Engineer: The target is a DUF4440 domain-containing protein from the Terrabacteria group, and its site spans strands, loops and some helix.

Target sequence: MFDQLNDQLIETSKCFWDAMEHADEAGMRAIADPACTFVHIGITAPLDQEIEFYTSGAFKPTNILFHNQTPSVFGDTGVVITDCDYALLLDGQETAHHFAVTEVYHREGDAWRLVTFSFAALVY

Starting nanobody: EVQLVESGGGLVQPGRSLTLSCAASGFSIKGLVLGWYRQAPGKQRELVAAILISYEQYADSVKGRFTISRDNAKNSIYLQMNSLRPEDTALYYCAAHRPQDLDFYWGQGTQVTVSS

A model of the two together, with the target as the first chain:
């Protein structure tokens, strides 16, 4: 119920986004559960594969602009909705989208562990 | 003009193999989510296999029997179908889209019929 849980959840989310943006494998593994899934349109990748997309350069973020992050806590479950403009090179091809990303976390002791990361394209 | 053109369908006996091909023109398949879908008479279209970069995803009903692949140099997508069963009978479509884009490009379909 406290702002401290919401603040911790947002801080964890920002750390994960930063690790992902910089292809920081250790940073991503420090936060994501080994069974974490990443939902893209048309395909869902497990953690090892998602990390490989970034570390191989197949996914190369070029600019991520955050508009809003909305945290919610439901017992040991934390949810962050991240509204962002996300530009990247996909296998060398430029693309950009407006996303609402649903990030689902499970609390383990004093830490939040990412278990699902789901992109939703916003059309407006 | 953007096109996806499937080929390689036909009539085969159960247990045999077929390779479907899909040639893309007017755009590069590089970086796209590429997929094979199928629709049997009276049924909804269903995903058979998809590939993004090197990551492959399969419907449970075809795991271990079908293999999707891509050849960026030929701008082509393939589906190797082994150990074919009568329930694999369907019109097979290839499709392509960006991972973050809802605009799918579809082929016209190629018929696969598996019967004795």
């Amino acid at each position: 119920m406290f702002d401290q849980l919401n603040d911790q959840l947002i801080e964890t989310s920002k750390c994960f986004w930063d690790a992902m943006e910089h292809a920081d494998e250790a940073g991503m593994r420090a936060i994501a559960d080994p069974a974490c899934t990443f939902v893209h349109i048309g395909i869902t990748a497990p953690l090892d594969q998602e990390i490989e997309f970034y570390t191989s350069g197949a996914f190369k973020p070029t600019n991520i602009l955050f508009h809003n992050q909305t945290p919610s806590v439901f017992g040991d479950t934390g949810v962050v909705i991240t509204d962002c403009d996300y530009a990247l090179l996909l296998d060398g091809q430029e693309t950009a989208h407006h996303f609402a990303v649903t990030e689902v976390y499970h609390r383990e002791g004093d830490a939040w562990r990412l278990v699902t990361f789901s992109f939703a394209a916003l059309v407006y | 003009e953007v096109q996806l053109v499937e080929s390689g369908g036909g009539l085969v006996q159960p247990g045999r193999s077929l390779t479907l091909s899909c040639a893309a023109s007017g755009f590069s398949i590089k970086g796209l989510v590429l997929g094979w879908y199928r629709q049997a008479p009276g049924k909804q279209r269903e995903l058979v296999a998809a590939i993004l970069i090197s990551y492959e995803q399969y419907a449970d009903s075809v795991k271990g029997r079908f293999t999707i692949s891509r050849d960026n140099a030929k701008n082509s997508i393939y589906l190797q179908m082994n150990s074919l069963r009568p329930e694999d009978t369907a019109l097979y479509y290839c499709a392509a889209h960006r991972p973050q884009d809802l605009d799918f490009y579809w082929g016209q379909g190629t018929q696969v019929t598996v019967s004795s």

Analyst: The site includes the target's H40 to P46 stretch, hydrophobic F53, F59 and L90, and polar D91 and Q93. All structures here are predicted, and the binding outcomes are computed from them, not measured. Numbering runs sequentially along each chain, without an antibody scheme.

Engineer: Call the best design so far the template, beginning with this nanobody. What does Q57E+Q100L do?

Analyst: The modelled interaction gets weaker. In the template, Q57 in CDR2 hydrogen-bonds to the target's T44 backbone, while Q100 in CDR3 lies against target H97 and F99. The mutant cannot be placed reliably, so its contacts are unknown, and neither substitution can be blamed alone.

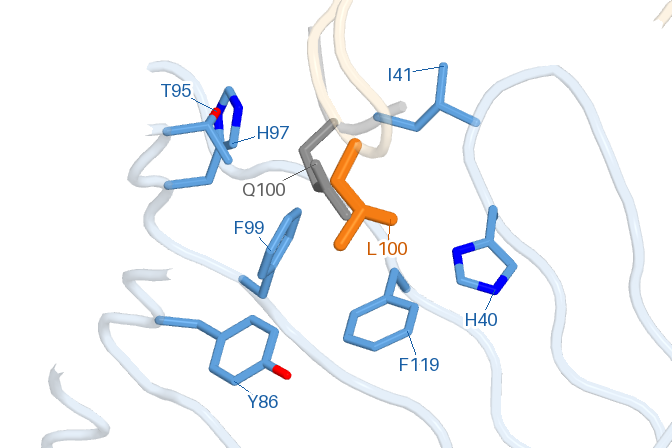
Q100L, with the old side chain gray, the new one orange and target residues, including H40, H97 and F99, blue. Here and below, any dashes link polar atoms that lie close in one sampled model; a bond that most other predictions lack is treated as absent in the text.

Engineer: How about Y55N+D101R?

Analyst: That weakens the modelled interaction. Y55 in CDR2 rests on target I43, A45, P46 and Q49, whereas D101 in CDR3 only grazes target I41 and H97. No dependable pose emerges, but losing the broad ring or reversing the charge could matter.

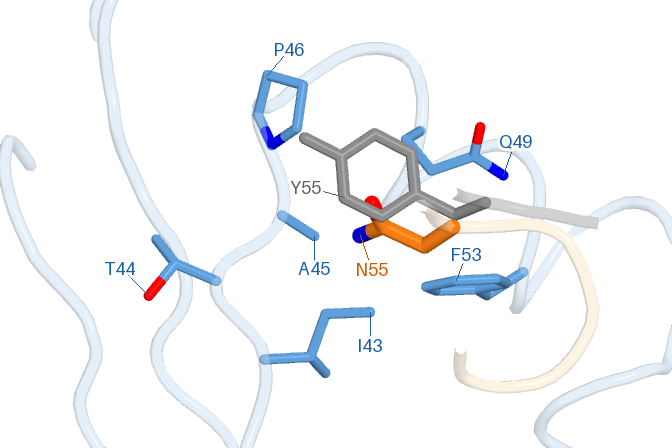
Y55N beside target I43, A45, P46 and Q49.

Engineer: And S28G+Y55A?

Analyst: Again the modelled interaction is weaker. S28 in CDR1 hardly reaches target Q93, and the mutant's placement is uncertain. Alanine, like asparagine, probably cannot cover the surface that tyrosine does, though neither replacement comes alone.

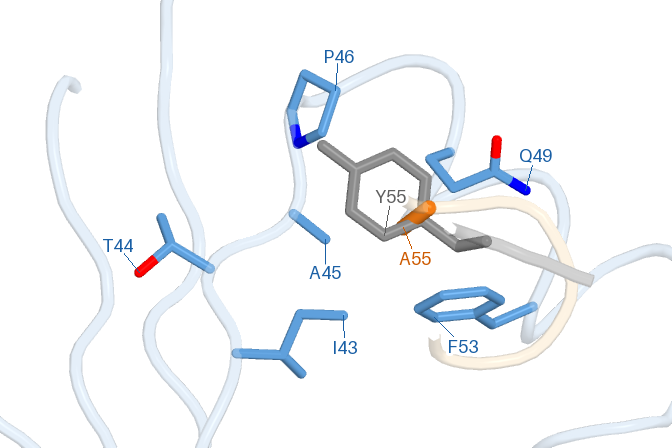
Y55A with target I43, P46, Q49 and F53.

Engineer: What happens with A50K+Q57R, both in CDR2?

Analyst: The modelled interaction loses strength. Binder A50 sits at the edge of target G42 and I43, and Q57 leans on that same isoleucine. Two long, positive side chains may crowd this uncharged loop, but there is no trustworthy pose to confirm it.

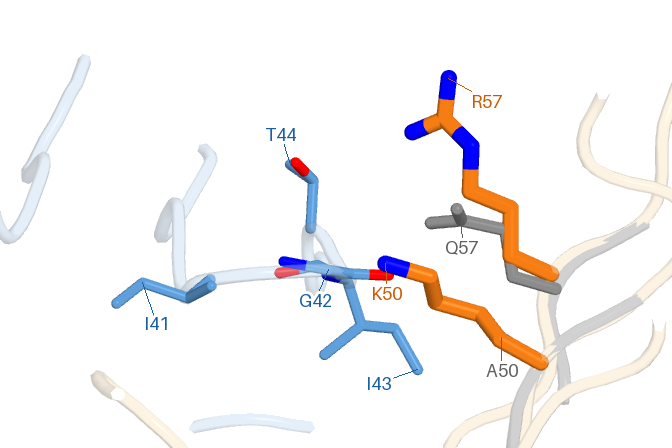
A50K+Q57R laid onto the template's pose, near target I41, G42, I43 and T44.

Engineer: What about V33L+Q57H?

Analyst: It gives a weaker modelled interaction. V33 in CDR1 lightly brushes target I41, G42 and I43. The mutant's contacts are unresolved; leucine might need more room, or histidine might miss glutamine's hydrogen bond to target T44.

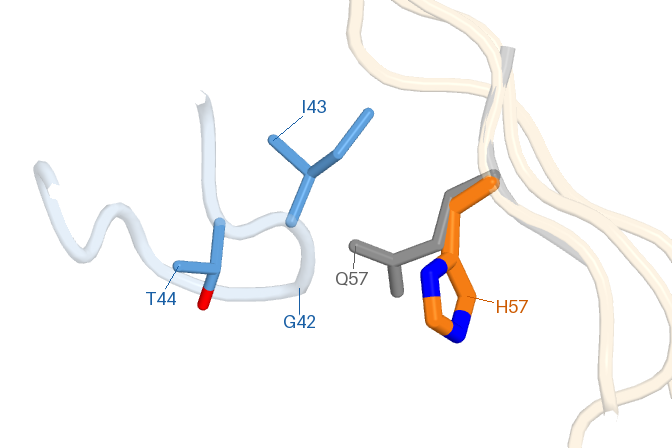
Q57H superimposed on the template's pose, by target G42, I43 and T44.

Engineer: Within CDR1, how does S28T+G31Y fare?

Analyst: The modelled interaction weakens. Binder G31 just reaches target L90 and D91, as S28 does target Q93. Glycine allows close approaches and backbone shapes that tyrosine may not, although with no reliable pose that remains an inference.

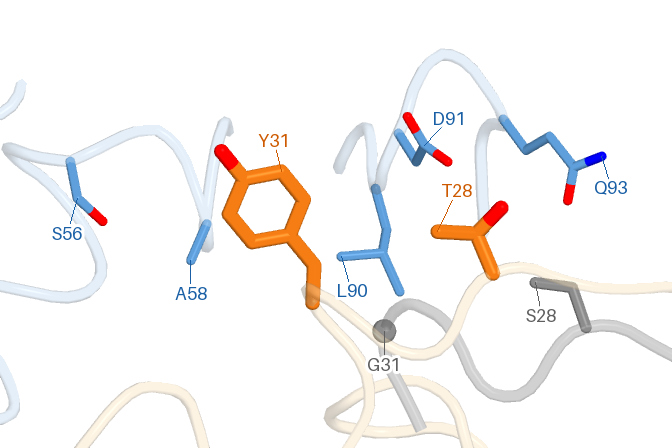
S28T+G31Y near target A58, L90, D91 and Q93.

Engineer: And G31K+Q57G?

Analyst: This also makes the modelled interaction weaker. Lysine adds bulk and charge where the template approaches target L90 and D91, while glycine removes the side chain that bonds to target T44. Either could contribute, and the mutant has no settled position.

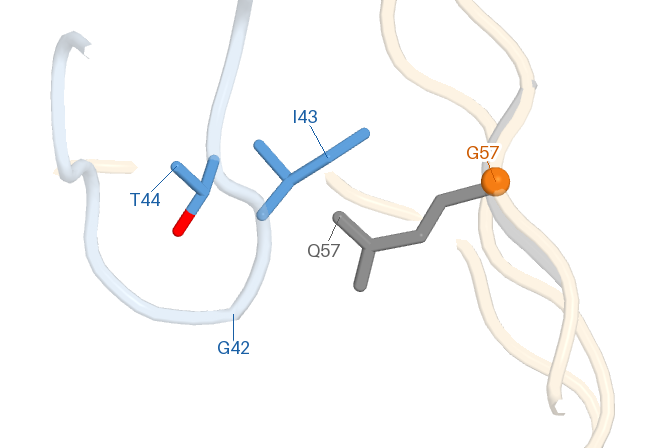
Q57G overlaid on the template's pose, with target G42, I43 and T44.

Engineer: What comes of I53R+Y55N?

Analyst: A weaker modelled interaction. I53 in CDR2 contacts target F53, A58 and D91. Arginine could in principle pair with that aspartate, but no credible pose supports this. Both substitutions make CDR2 more polar, which may suit its largely hydrophobic partners poorly.

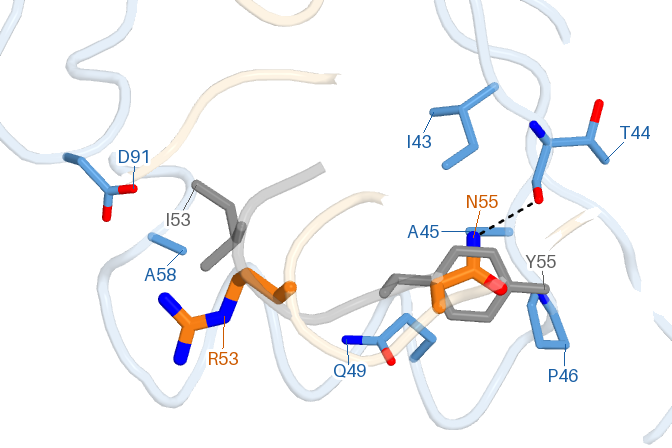
I53R+Y55N among target I43, P46, Q49, A58 and D91.

Engineer: How does L52I+L102I compare?

Analyst: The modelled interaction comes out weaker. L52 in CDR2 nestles against target I43, F53 and F59, and L102 in CDR3 meets target I41. Isoleucine is similarly hydrophobic but branches nearer the backbone, so shape may be the issue. Where the mutant sits is unclear.

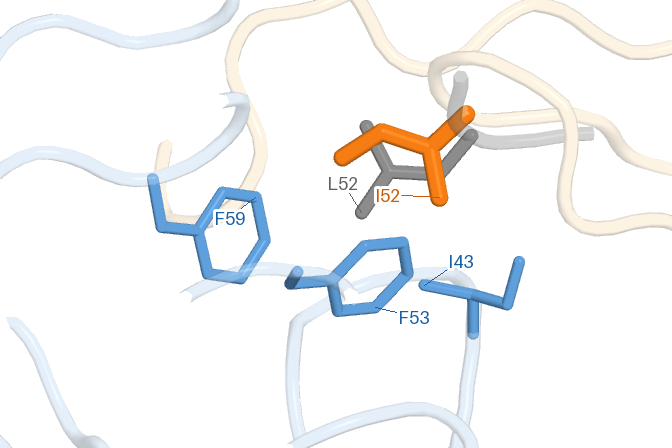
L52I next to target I43, F53 and F59.

Engineer: What does V33W+D101H give?

Analyst: It weakens the modelled interaction, so the starting design is still the template. Both original residues make only glancing contacts, including with target I41. Tryptophan may be too large beside that loop, but without a reliable pose the cause stays open.

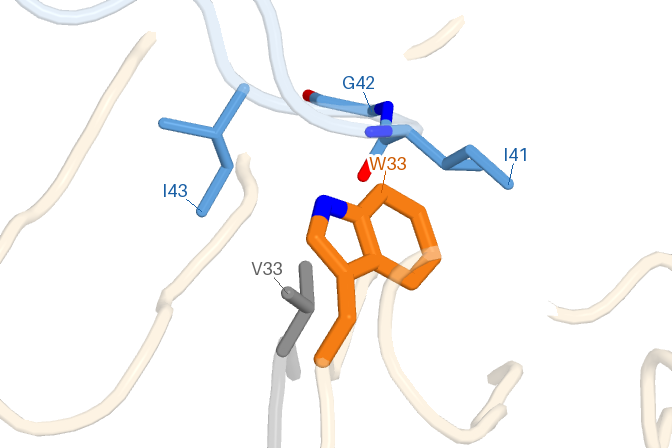
V33W beside target I41, G42 and I43.

Engineer: Within CDR3, what about P99F+L102P?

Analyst: The modelled interaction gets stronger, and this mutant becomes the template. Binder P99 touches target L90 and shares a backbone hydrogen bond with target I41. Phenylalanine gives up that bond but reaches target H40 and F59 as well as L90, plausibly filling a hydrophobic space better.

Binder P102 keeps the contact with target I41, while Q100 gains contact with target H40 and a hydrogen bond to the I41 backbone. Proline may also stiffen the loop, so the credit belongs to the pair.

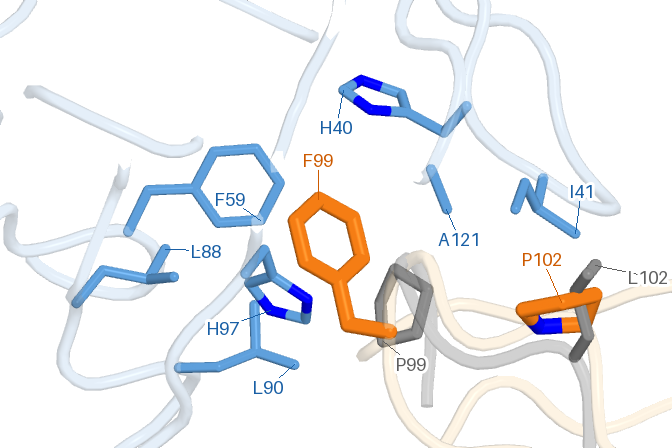
P99F+L102P with target H40, I41, F59, L90 and A121.

Engineer: And Q100L alone on this template?

Analyst: It strengthens the modelled interaction and is carried forward. Glutamine's hydrogen bonds to target H40 and I41 go, as does its contact with target H97. Leucine stays against target H40, F99 and F119 and adds Y86, suggesting that this aromatic patch suits a nonpolar side chain.

Elsewhere, binder K30 gains contact with target D91, binder I53 trades target D91 for L90, and binder F99 reaches target L88. The earlier result for Q57E+Q100L may therefore reflect Q57E or the different CDR3 surroundings.

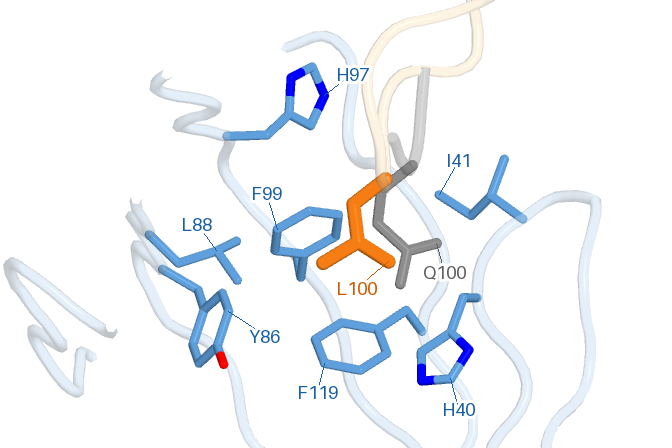
Q100L among target H40, Y86, F99 and F119.

Engineer: What does L100G do?

Analyst: The modelled interaction becomes far weaker. Leucine's packing against the aromatic patch disappears, and glycine only skims target I41, H97, F99 and A121. Binder L52 and I53 also lose target L90, and binder F99 loses target L88, though binder H97 gains target I41. The leucine appears to help seat both CDR2 and CDR3, and it stays.

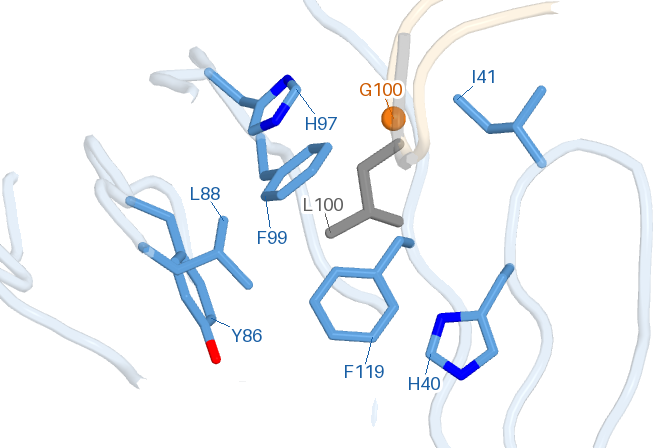
L100G with target H40, I41, Y86, F99 and F119.

Engineer: How about S28T+R98K?

Analyst: The modelled interaction is stronger, making this the new template. Threonine grazes target Q93 just as serine does, and K98 in CDR3 keeps arginine's hydrogen bond to the target's E94 backbone. Binder I53 loses target A58, and binder H97 loses its hydrogen bond to the target's I41 backbone. These contacts do not explain the gain.

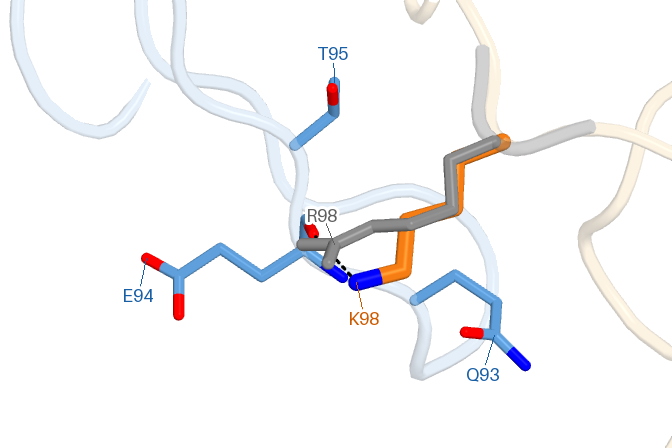
R98K beside target Q93, E94 and T95.

Engineer: What happens with G31R+H97L?

Analyst: The modelled interaction weakens sharply. Binder G31 lies at the fringe of target L90, D91 and Q93, and H97 in CDR3 brushes target I41. The mutant cannot be positioned with confidence. Tyrosine, lysine and arginine at position 31 all accompany losses, hinting at limited room, but each comes with another substitution.

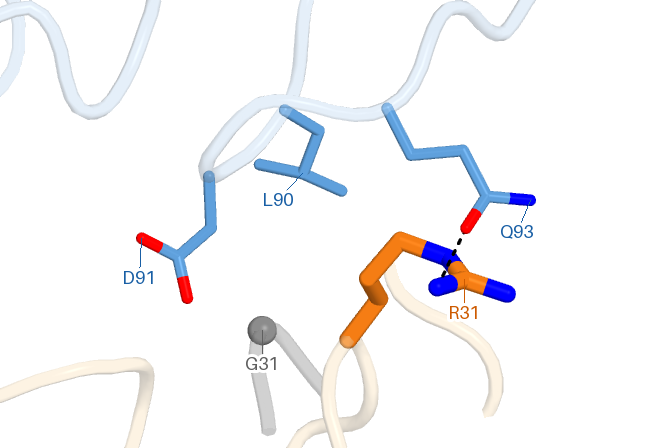
G31R near target L90, D91 and Q93.

Engineer: And I53F+D101H?

Analyst: That makes the modelled interaction much weaker. At binder position 53, phenylalanine keeps target F53 but exchanges L90 for A58 and F59. At 101, histidine still touches target H97 but lacks aspartate's hydrogen bond to it. Binder L32 also loses target Q93, while binder F99 gains target I43. The new packing may not repay these losses, though the two substitutions cannot be separated.

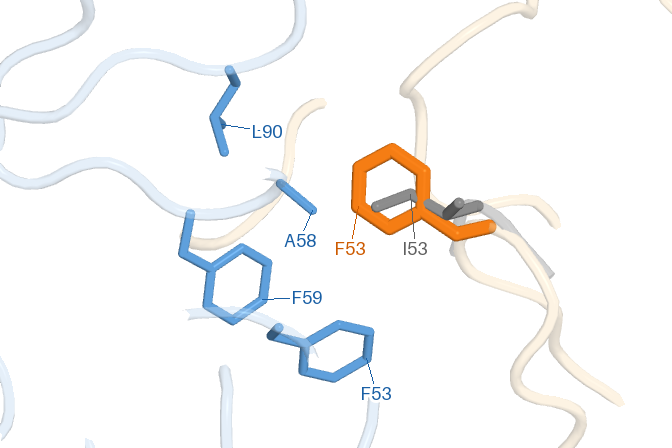
I53F against target F53, A58, F59 and L90.

Engineer: Which design ranks best overall?

Analyst: The one carrying S28T+R98K+P99F+Q100L+L102P. Its modelled interaction is far stronger than the starting design's, with moderate confidence in the predicted interface.

Its sequence: EVQLVESGGGLVQPGRSLTLSCAASGFTIKGLVLGWYRQAPGKQRELVAAILISYEQYADSVKGRFTISRDNAKNSIYLQMNSLRPEDTALYYCAAHKFLDPDFYWGQGTQVTVSS

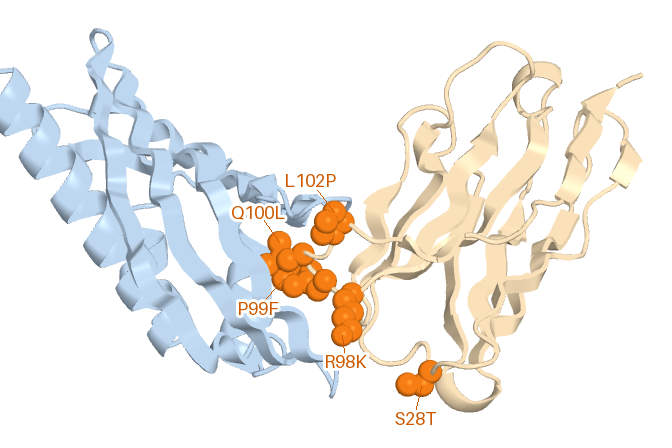
The whole final complex, with the target pale blue, the binder pale orange and side chains that differ from the start as orange spheres.

Engineer: What does this target want from a binder?

Analyst: The predictions favor a hydrophobic centre with polar contacts around it. The clearest evidence is for leucine at binder position 100, against target H40, Y86, F99 and F119. An aromatic ring at 99, reaching target F59, L88 and L90, is favored together with proline at 102. In CDR2, the best design keeps aliphatic L52 and I53 against target F53 and L90, and the Y55 ring across target I43 to P46.

Around these, binder Q57 and K98 hydrogen-bond to the target backbone at T44 and E94, binder D101 bonds to target H97, and binder K30 forms a salt bridge with target D91.

The predictions disfavor stripping the side chain from binder position 100. Less certainly, since those substitutions come in pairs, they argue against adding bulk at 31, 33 or 50, reshaping 52 or 53, shrinking Y55, or replacing Q57 or D101.